The target was small ribosomal subunit protein uS15 from Herminiimonas arsenicoxydans.

Target sequence (residues cited without a prefix): MSLEKTSKAAIVADNARGANDTGSPEVQVALLTARINDLNGHFKAHSKDHHSRRGLIMMVNRRKSLLSYLKNKDATRYRDLIAKLGLRK

Starting antibody Fv (heavy chain H: and light chain L:, each numbered sequentially): VH: QVQLVQSGGGLVKPGGSLRLSCAASGFFLEFDGMSWIRQAPGKGLEWVSDIDDDGDDIEYADFVKGRLTISRDNVKNSMYLHMNSLRVEDTAVYYCARGDGNFKVWGQGTLVTVSA VL: EIVMTQSPGTLSLSPGETATLSCRASQMVSSGGLAWYQQRRGQAPRLLIYGAKYRHTDTPDRFRGSGSGTDFILTISRLEPEDFAVYYCQYTTIDTITFGQGTKLEIK

Backbone model:
């Protein structure tokens, strides 16, 4: 679930809106997307990993909330972000 | 390992029907949008359809004209393309892909041949 | 409708050389929606570059994406034998997804 410090810093740098931006919707969504993909890539063949699945659901819902916020605040920033991260919907 | 495994292609006559299947392994399909892309022999890539993570938002390319239907079954970790009223010009390799904006994981492709 | 036009149609080079592949949009587009794919003969495409310039996982650093607006470039330095393939650009809108027609990179 956790990202390496180096990978996290690269994601922040690639998505920061300015110097020292670590908390904008763009940065938060990008970090969540990386975490979701990492966790989902560790999917086990058995369905018994319900805690991992529940953690994924919670992160997806948090990402949806951040995207909804961004869409209402600035539609252009929203469209750019979803296109960049492959989250069109 | 993360992969998409496809099945269901084959030879069919014009006007016929097929169902293409795409099964996800190594990840939960329910957390991503999914897409179909096709490639006619010797030609380029052409987007066919996509479906969002819960199935509420579906889009089709204009050439589909109601003949192809995308669906997903998140319990079976699978996506489908239901193909009806097939035409010779639908002959192509059909790929399923993870994503609806850029395609990070691709299936191996399934050949559909529509010939009299 | 946005059309993505790739050039050249075919590019003939030798291993070790540098390839420059162009993708032009019919109107201004957001760099965030621009991706590049490689398709080797007999294989499915694979994602190389997303957001016009970001390398996907396992994309070698000799692949570099650049450009903005209407003009986008994929540069492949120090060509390896496995790099001789077909390359597609792709643009994503809210409504549709459009691929360029492809550039075939073939060995001279």
């Amino acid at each position: 679930m956790s990202l390496e410090k180096t990978s996290k810093a690269a994601i922040v740098a690639d998505n920061a809106r300015g110097a020292n931006d670590t908390g904008s919707p763009e940065v938060q969504v990008a970090l969540l997307t990386a975490r979701i993909n990492d966790l989902n890539g560790h999917f086990k063949a058995h369905s018994k990993d319900h805690h991992s699945r529940r953690g994924l659901i919670m992160m997806v819902n948090r990402r949806k909330s951040l995207l909804s916020y961004l869409k209402n605040k600035d539609a252009t920033r929203y469209r750019d972000l979803i296109a960049k991260l492959g989250l069109r919907k | 390992q993360v992969q998409l495994v496809q099945s269901g292609g084959g030879l069919v006559k014009p006007g016929g029907s097929l169902r293409l299947s795409c099964a996800a392994s190594g990840f939960f399909l329910e957390f991503d949008g999914m897409s179909w892309i096709r490639q006619a022999p010797g030609k380029g890539l052409e987007w066919v359809s996509d479906i969002d993570d819960d199935g509420d938002d579906i889009e089709y390319a204009d050439f589909v004209k109601g003949r192809l239907t995308i669906s997903r079954d998140n319990v079976k970790n699978s996506m489908y393309l239901h193909m009806n009223s097939l035409r010779v010009e639908d002959t192509a390799v059909y790929y399923c892909a993870r994503g609806d904006g850029n395609f990070k994981v691709w299936g191996q492709g399934t050949l559909v041949t529509v010939s009299a | 409708e946005i059309v993505m036009t790739q050039s050249p149609g075919t590019l003939s080079l030798s291993p070790g050389e540098t390839a420059t592949l162009s993708c032009r949009a019919s109107q201004m587009v957001s760099s965030g929606g621009l991706a590049w794919y490689q398709q080797r003969r007999g294989q499915a495409p694979r994602l190389l570059i997303y957001g016009a310039k970001y390398r996907h996982t396992d994309t070698p650093d000799r692949f570099r994406g650049s450009g903005s607006g209407t003009d986008f470039i994929l540069t492949i330095s120090r060509l390896e034998p496995e790099d001789f393939a077909v390359y597609y650009c792709q643009y994503t809108t809210i409504d549709t997804i459009t691929f360029g027609q492809g550039t075939k990179l073939e060995i001279k």

All structures and binding outcomes here were predicted computationally, and none was measured in an assay.

In round 1, changing L:isoleucine 94 to leucine was predicted to leave binding intact. In CDR-L3, L:Ile94 had packed against Arg79 and hydrogen-bonded to Arg88 through its backbone. Leucine kept both interactions and also reached Ile82. The two side chains are alike in size and hydrophobicity, which probably made them interchangeable here. The starting design remained the template.

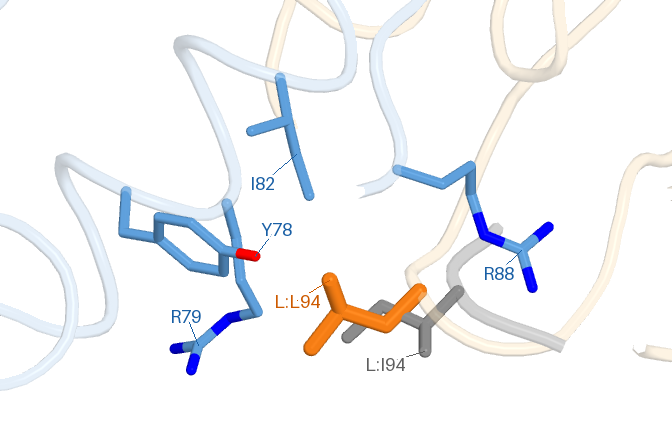
L:Isoleucine 94 to leucine near Tyr78, Arg79, Ile82 and Arg88, with the old side chain in gray, the new one in orange and target residues in blue. Throughout, dashed lines are the polar contacts of just the one model drawn; the discussion ignores those that don't recur across predictions.

Round 2 combined H:aspartate 52 to asparagine with L:isoleucine 94 to leucine, and the pair appeared to boost predicted binding. H:Asp52, in CDR-H2, had rested against Lys89 without forming a salt bridge, whereas asparagine only grazed Arg88 and Lys89. L:Leu94 lay loosely against Tyr78, Arg79, Ile82, Arg88 and Lys89, without the earlier backbone hydrogen bond. These lighter contacts did not explain the gain. Since leucine alone had been neutral, the asparagine or the combination was probably responsible, perhaps by easing charge crowding in an acidic loop. Both substitutions entered the template.

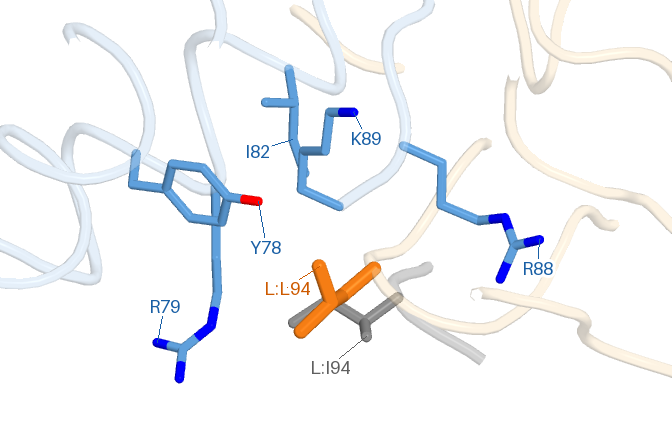
L:Isoleucine 94 to leucine with Tyr78, Arg79, Ile82, Arg88 and Lys89.

With H:aspartate 32 changed to histidine in round 3, modelled binding appeared greatly diminished. The aspartate, in CDR-H1, had hydrogen-bonded to Asn40, and the variant could not be placed reliably on the target. A compact carboxylate is a good acceptor for an asparagine amide, and the bulkier ring may have spoiled that pairing or the shape of the loop. The template was kept.

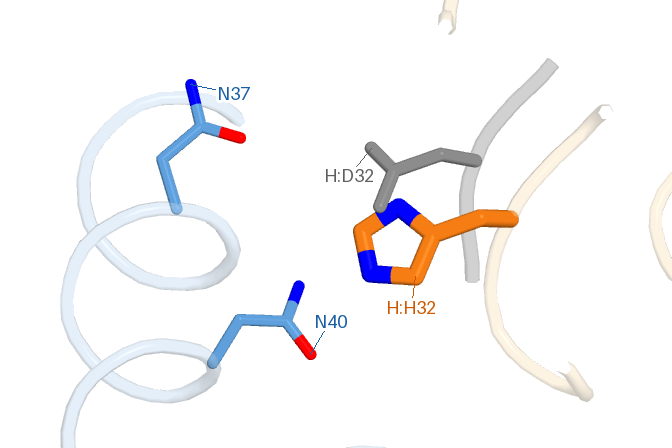
H:Aspartate 32 to histidine beside Asn37 and Asn40.

In round 4, substituting L:tyrosine 50 to isoleucine was predicted to lower binding. This framework tyrosine had only brushed Lys84, and isoleucine made no lasting contact. Nearby, L:Gly32 lost its backbone hydrogen bond to Lys84, L:Tyr54 left Asp14, and H:Asp100 stopped packing against Arg88. New packing of H:Phe28 against Arg53 and Leu56 did not compensate. The aromatic ring therefore seemed to matter mainly as a support for neighbouring loops, and it stayed in the template.

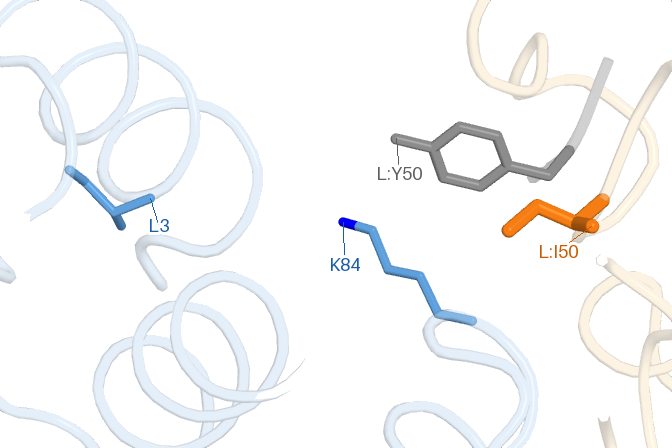
L:Tyrosine 50 to isoleucine with the target's Leu3 and Lys84.

Round 5 changed L:tyrosine 54 to asparagine, which appeared neutral in the prediction. The CDR-L2 tyrosine had packed against Asp14 and Lys84, while the shorter asparagine hardly reached either. Meanwhile H:Phe28 gained packing against Asn40 and Leu56, and L:Ile97 against Arg88. Either the ring contributed little or these gains offset its loss. The substitution was not carried forward.

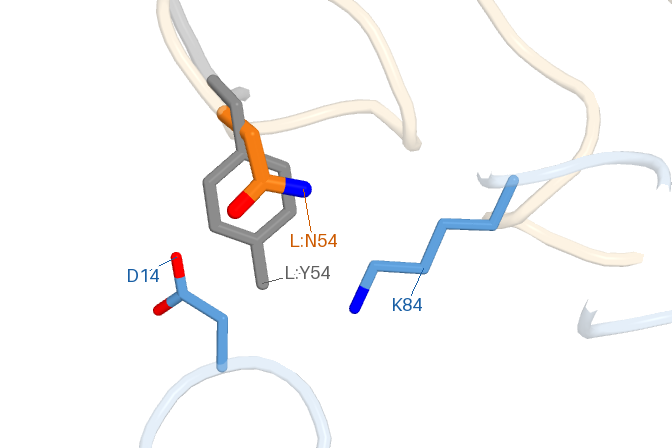
L:Tyrosine 54 to asparagine next to Asp14 and Lys84.

In the presence of H:phenylalanine 27 to histidine, in round 6, predicted binding appeared diminished. H:Phe27 had lain against Asn40 in CDR-H1, and with histidine no dependable binding arrangement emerged. A smaller, more polar ring apparently could not replace the phenyl group, whether against the target or within the loop. The template was unchanged.

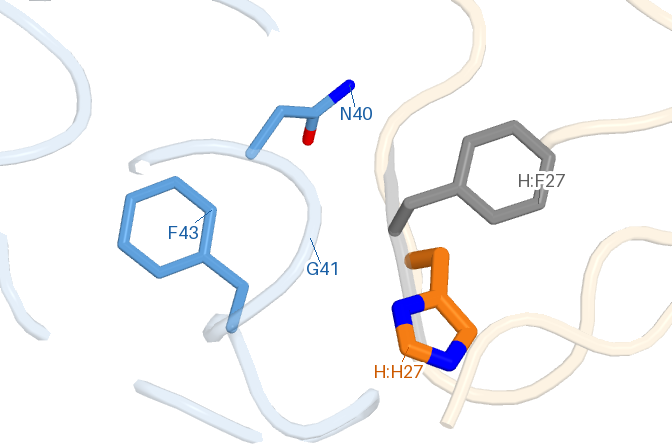
H:Phenylalanine 27 to histidine, overlaid on the earlier design's pose, with Asn40, Gly41 and Phe43.

Round 7 introduced H:phenylalanine 31 to histidine and H:aspartate 32 to proline, together predicted to lower binding sharply. H:Phe31 had covered Leu56, Ile57 and Val60, a hydrophobic patch on a target helix, while H:Asp32 had bonded to Asn40. The position of the variant on the target was uncertain. Histidine is a poor match for aliphatic side chains, and proline removes the carboxylate while constraining the backbone. Either could have caused the loss, and neither was kept.

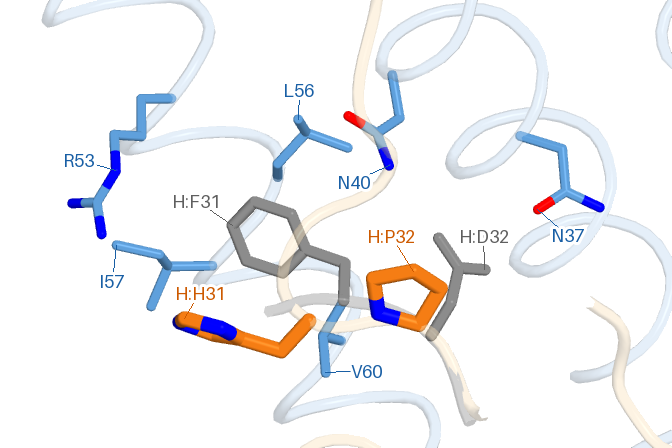
H:Phenylalanine 31 to histidine and H:aspartate 32 to proline, overlaid on the earlier design's pose, with Asn37, Asn40, Arg53, Leu56, Ile57 and Val60.

In round 8, L:glycine 32 to alanine appeared to boost computed binding. The CDR-L1 glycine had formed a backbone-to-backbone hydrogen bond with Lys84. Alanine preserved it and added packing against Asp80. Elsewhere, H:Asn102 bonded to the backbone of Ala83, H:Glu59 met Lys89, and L:Thr92 met Arg88. A methyl group probably filled a small gap and steadied the loop without pushing the backbones apart. This design became the template.

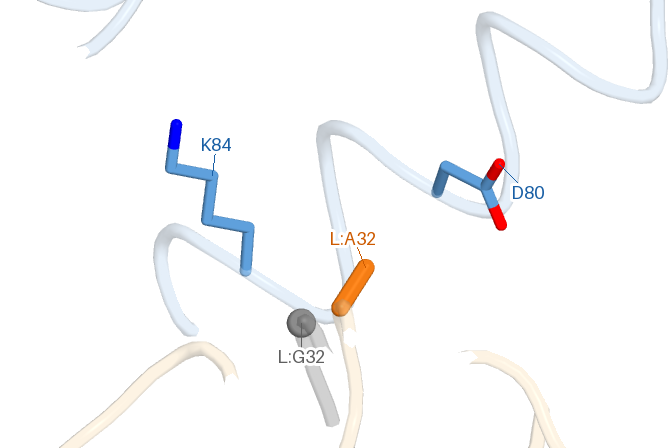
L:Glycine 32 to alanine beside Asp80 and Lys84.

With H:phenylalanine 27 changed to leucine in round 9, modelled binding appeared reduced. Where phenylalanine had packed against Asn40, leucine only skimmed Asn40 and Lys44, and a new hydrogen bond from H:Arg98 to Asn37 did not make up the difference. Histidine had offered a ring and leucine hydrophobicity, so the position seemed to need both in one large side chain. The template retained H:Phe27.

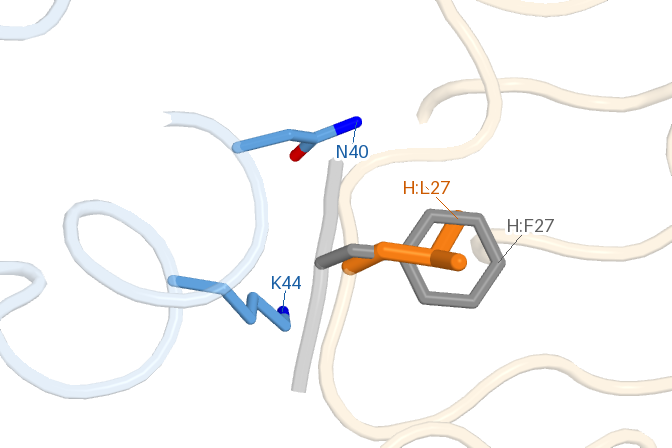
H:Phenylalanine 27 to leucine near Asn40 and Lys44.

In round 10, introducing H:phenylalanine 31 to lysine was predicted to weaken binding severely. The ring that had covered Leu56, Ile57 and Val60 was gone, and no convincing complex was obtained. Lysine would bring a positive charge to a nonpolar patch close to Arg53, a likely mismatch on both counts. This single substitution suggested that H:Phe31 was a main anchor, and the template stood.

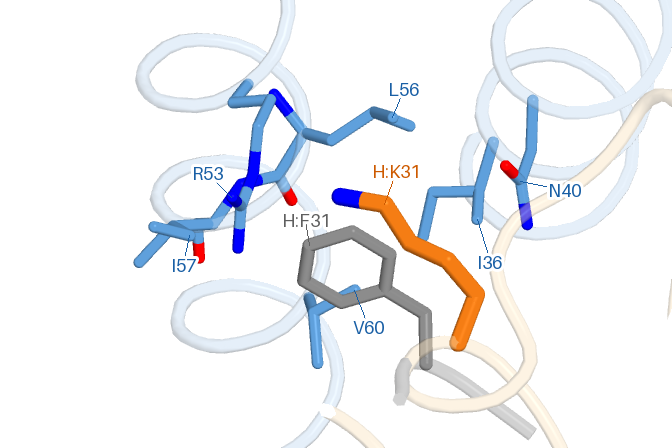
H:Phenylalanine 31 to lysine, overlaid on the earlier design's pose, with Ile36, Asn40, Arg53, Leu56, Ile57 and Val60.

Round 11 changed H:aspartate 100 to glycine, which appeared to strengthen predicted binding. The CDR-H3 aspartate had packed against Arg88, whereas glycine made a backbone-to-backbone hydrogen bond with Gly86. Arg88 gained packing from H:Asp50 and H:Asn52 and a hydrogen bond from the backbone of H:Asp57. It lost its contact with L:Thr92 and a backbone bond from L:Leu94, and H:Glu59 no longer packed against Lys89. Removing the side chain plausibly let the target's C-terminal loop approach CDR-H3 while Arg88 settled against CDR-H2. The glycine joined the template.

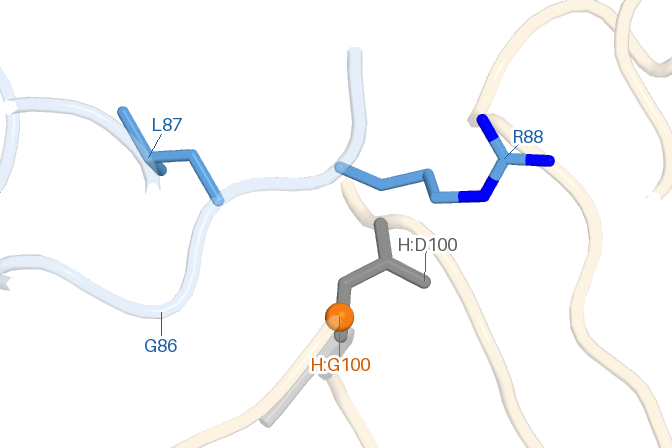
H:Aspartate 100 to glycine with Gly86, Leu87 and Arg88.

In the presence of L:threonine 96 to serine, in round 12, computed binding appeared unaffected. Neither side chain made persistent contact with the target from this CDR-L3 position, so the missing methyl group presumably had little to disturb. The template kept threonine.

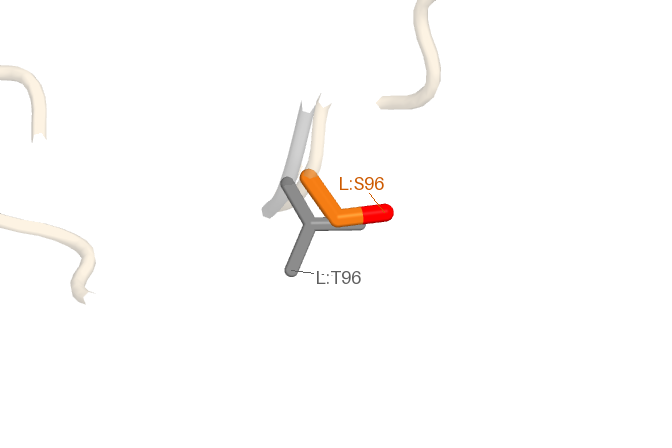
L:Threonine 96 to serine, with no target residue close enough to be drawn.

Round 13 paired H:aspartate 56 to threonine with L:threonine 96 to serine and was predicted to leave binding about the same. Neither position engaged the target steadily before or after. H:Asn52 gained a hydrogen bond to the backbone of Lys89 while L:Leu94 lost its packing against that residue. The CDR-H2 charge at H:Asp56, lacking a partner, seemed dispensable. Neither substitution was adopted.

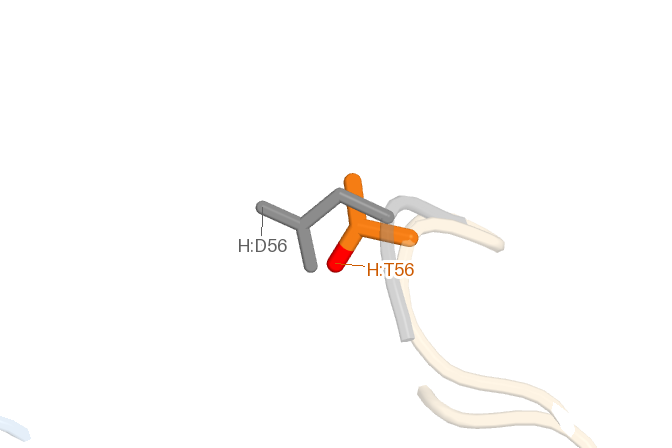
H:Aspartate 56 to threonine, with no target residue within drawing range.

In round 14, H:asparagine 102 to methionine together with L:alanine 32 to tyrosine appeared to compromise modelled binding. H:Asn102, in CDR-H3, had hydrogen-bonded to the backbones of Ala83 and Lys84 and packed against Gly86. Methionine packed against Leu85 and Gly86 but made neither bond. L:Tyr32 still touched Asp80 and Lys84, yet lost alanine's backbone bond to Lys84, and L:Tyr54 lost both its packing and its hydrogen bond at Asp14. Trading hydrogen bonds for bulk probably suited this helix end poorly, though the two effects could not be separated. The template was retained.

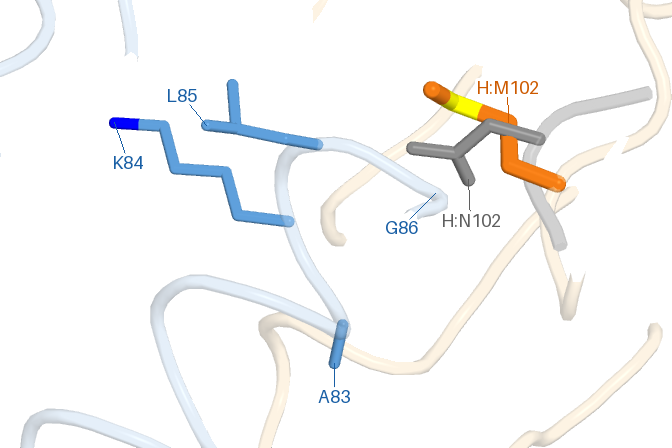
H:Asparagine 102 to methionine with Ala83, Lys84, Leu85 and Gly86.

With L:lysine 53 changed to serine in round 15, predicted binding appeared essentially unchanged. Neither residue had a stable target contact from this CDR-L2 position, which probably explained why length and charge mattered so little. The template stayed as it was.

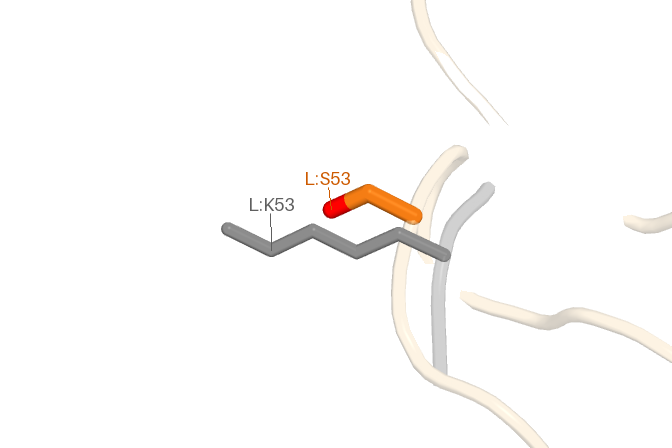
L:Lysine 53 to serine, with no target residue near enough to show.

The best design was the template from round 11, carrying H:Asn52, H:Gly100, L:Ala32 and L:Leu94. It was predicted to bind far better than the starting design, with a confidently modelled interface.

Final sequence: VH: QVQLVQSGGGLVKPGGSLRLSCAASGFFLEFDGMSWIRQAPGKGLEWVSDINDDGDDIEYADFVKGRLTISRDNVKNSMYLHMNSLRVEDTAVYYCARGGGNFKVWGQGTLVTVSA VL: EIVMTQSPGTLSLSPGETATLSCRASQMVSSAGLAWYQQRRGQAPRLLIYGAKYRHTDTPDRFRGSGSGTDFILTISRLEPEDFAVYYCQYTTLDTITFGQGTKLEIK

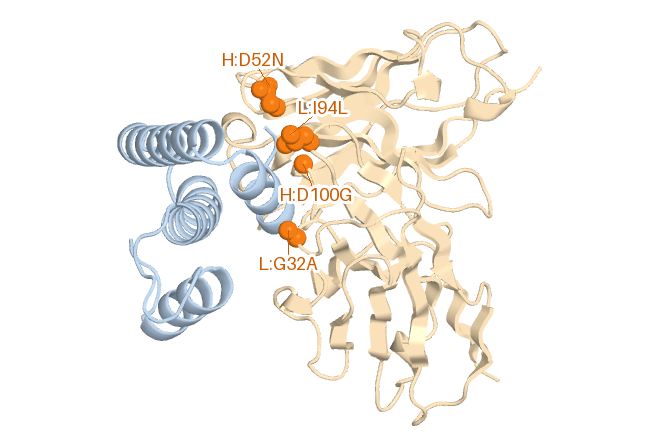
The whole final complex, with the target in pale blue, the binder in pale orange and side chains that differ from the start as orange spheres.

Overall, the predictions favored a binder with an aromatic CDR-H1. H:Phe31 covered Leu56, Ile57 and Val60, and H:Phe28 engaged Asn40, Lys44 and Leu56. H:Phe27 and H:Asp32 were also best left alone, although neither was among the main contacts of the final model. Acidic side chains met the target's positive charges: H:Glu30 paired with Arg53, H:Asp53 and H:Asp54 with Lys64, and H:Asp50, H:Asp57 and H:Glu59 with Arg88 or Lys89. Those salt bridges were not tested by substitution, and extra acidity was not automatically useful, since the best design had neutral H:Asn52 and H:Gly100.

From Asp80 to Gly86, the models favored small or polar residues that allowed hydrogen bonding, largely to the target backbone: L:Ser30, L:Ala32, H:Gly100 and H:Asn102. Leucine or isoleucine served beside Arg79 at L:94, and the framework ring of L:Tyr50 was worth keeping, while L:53, L:54, L:96 and H:56 tolerated the changes tried. The predictions argued against polar or charged replacements for the CDR-H1 phenylalanines, leucine at H:27, histidine or the proline-containing pair at H:32, and bulky side chains together at H:102 and L:32.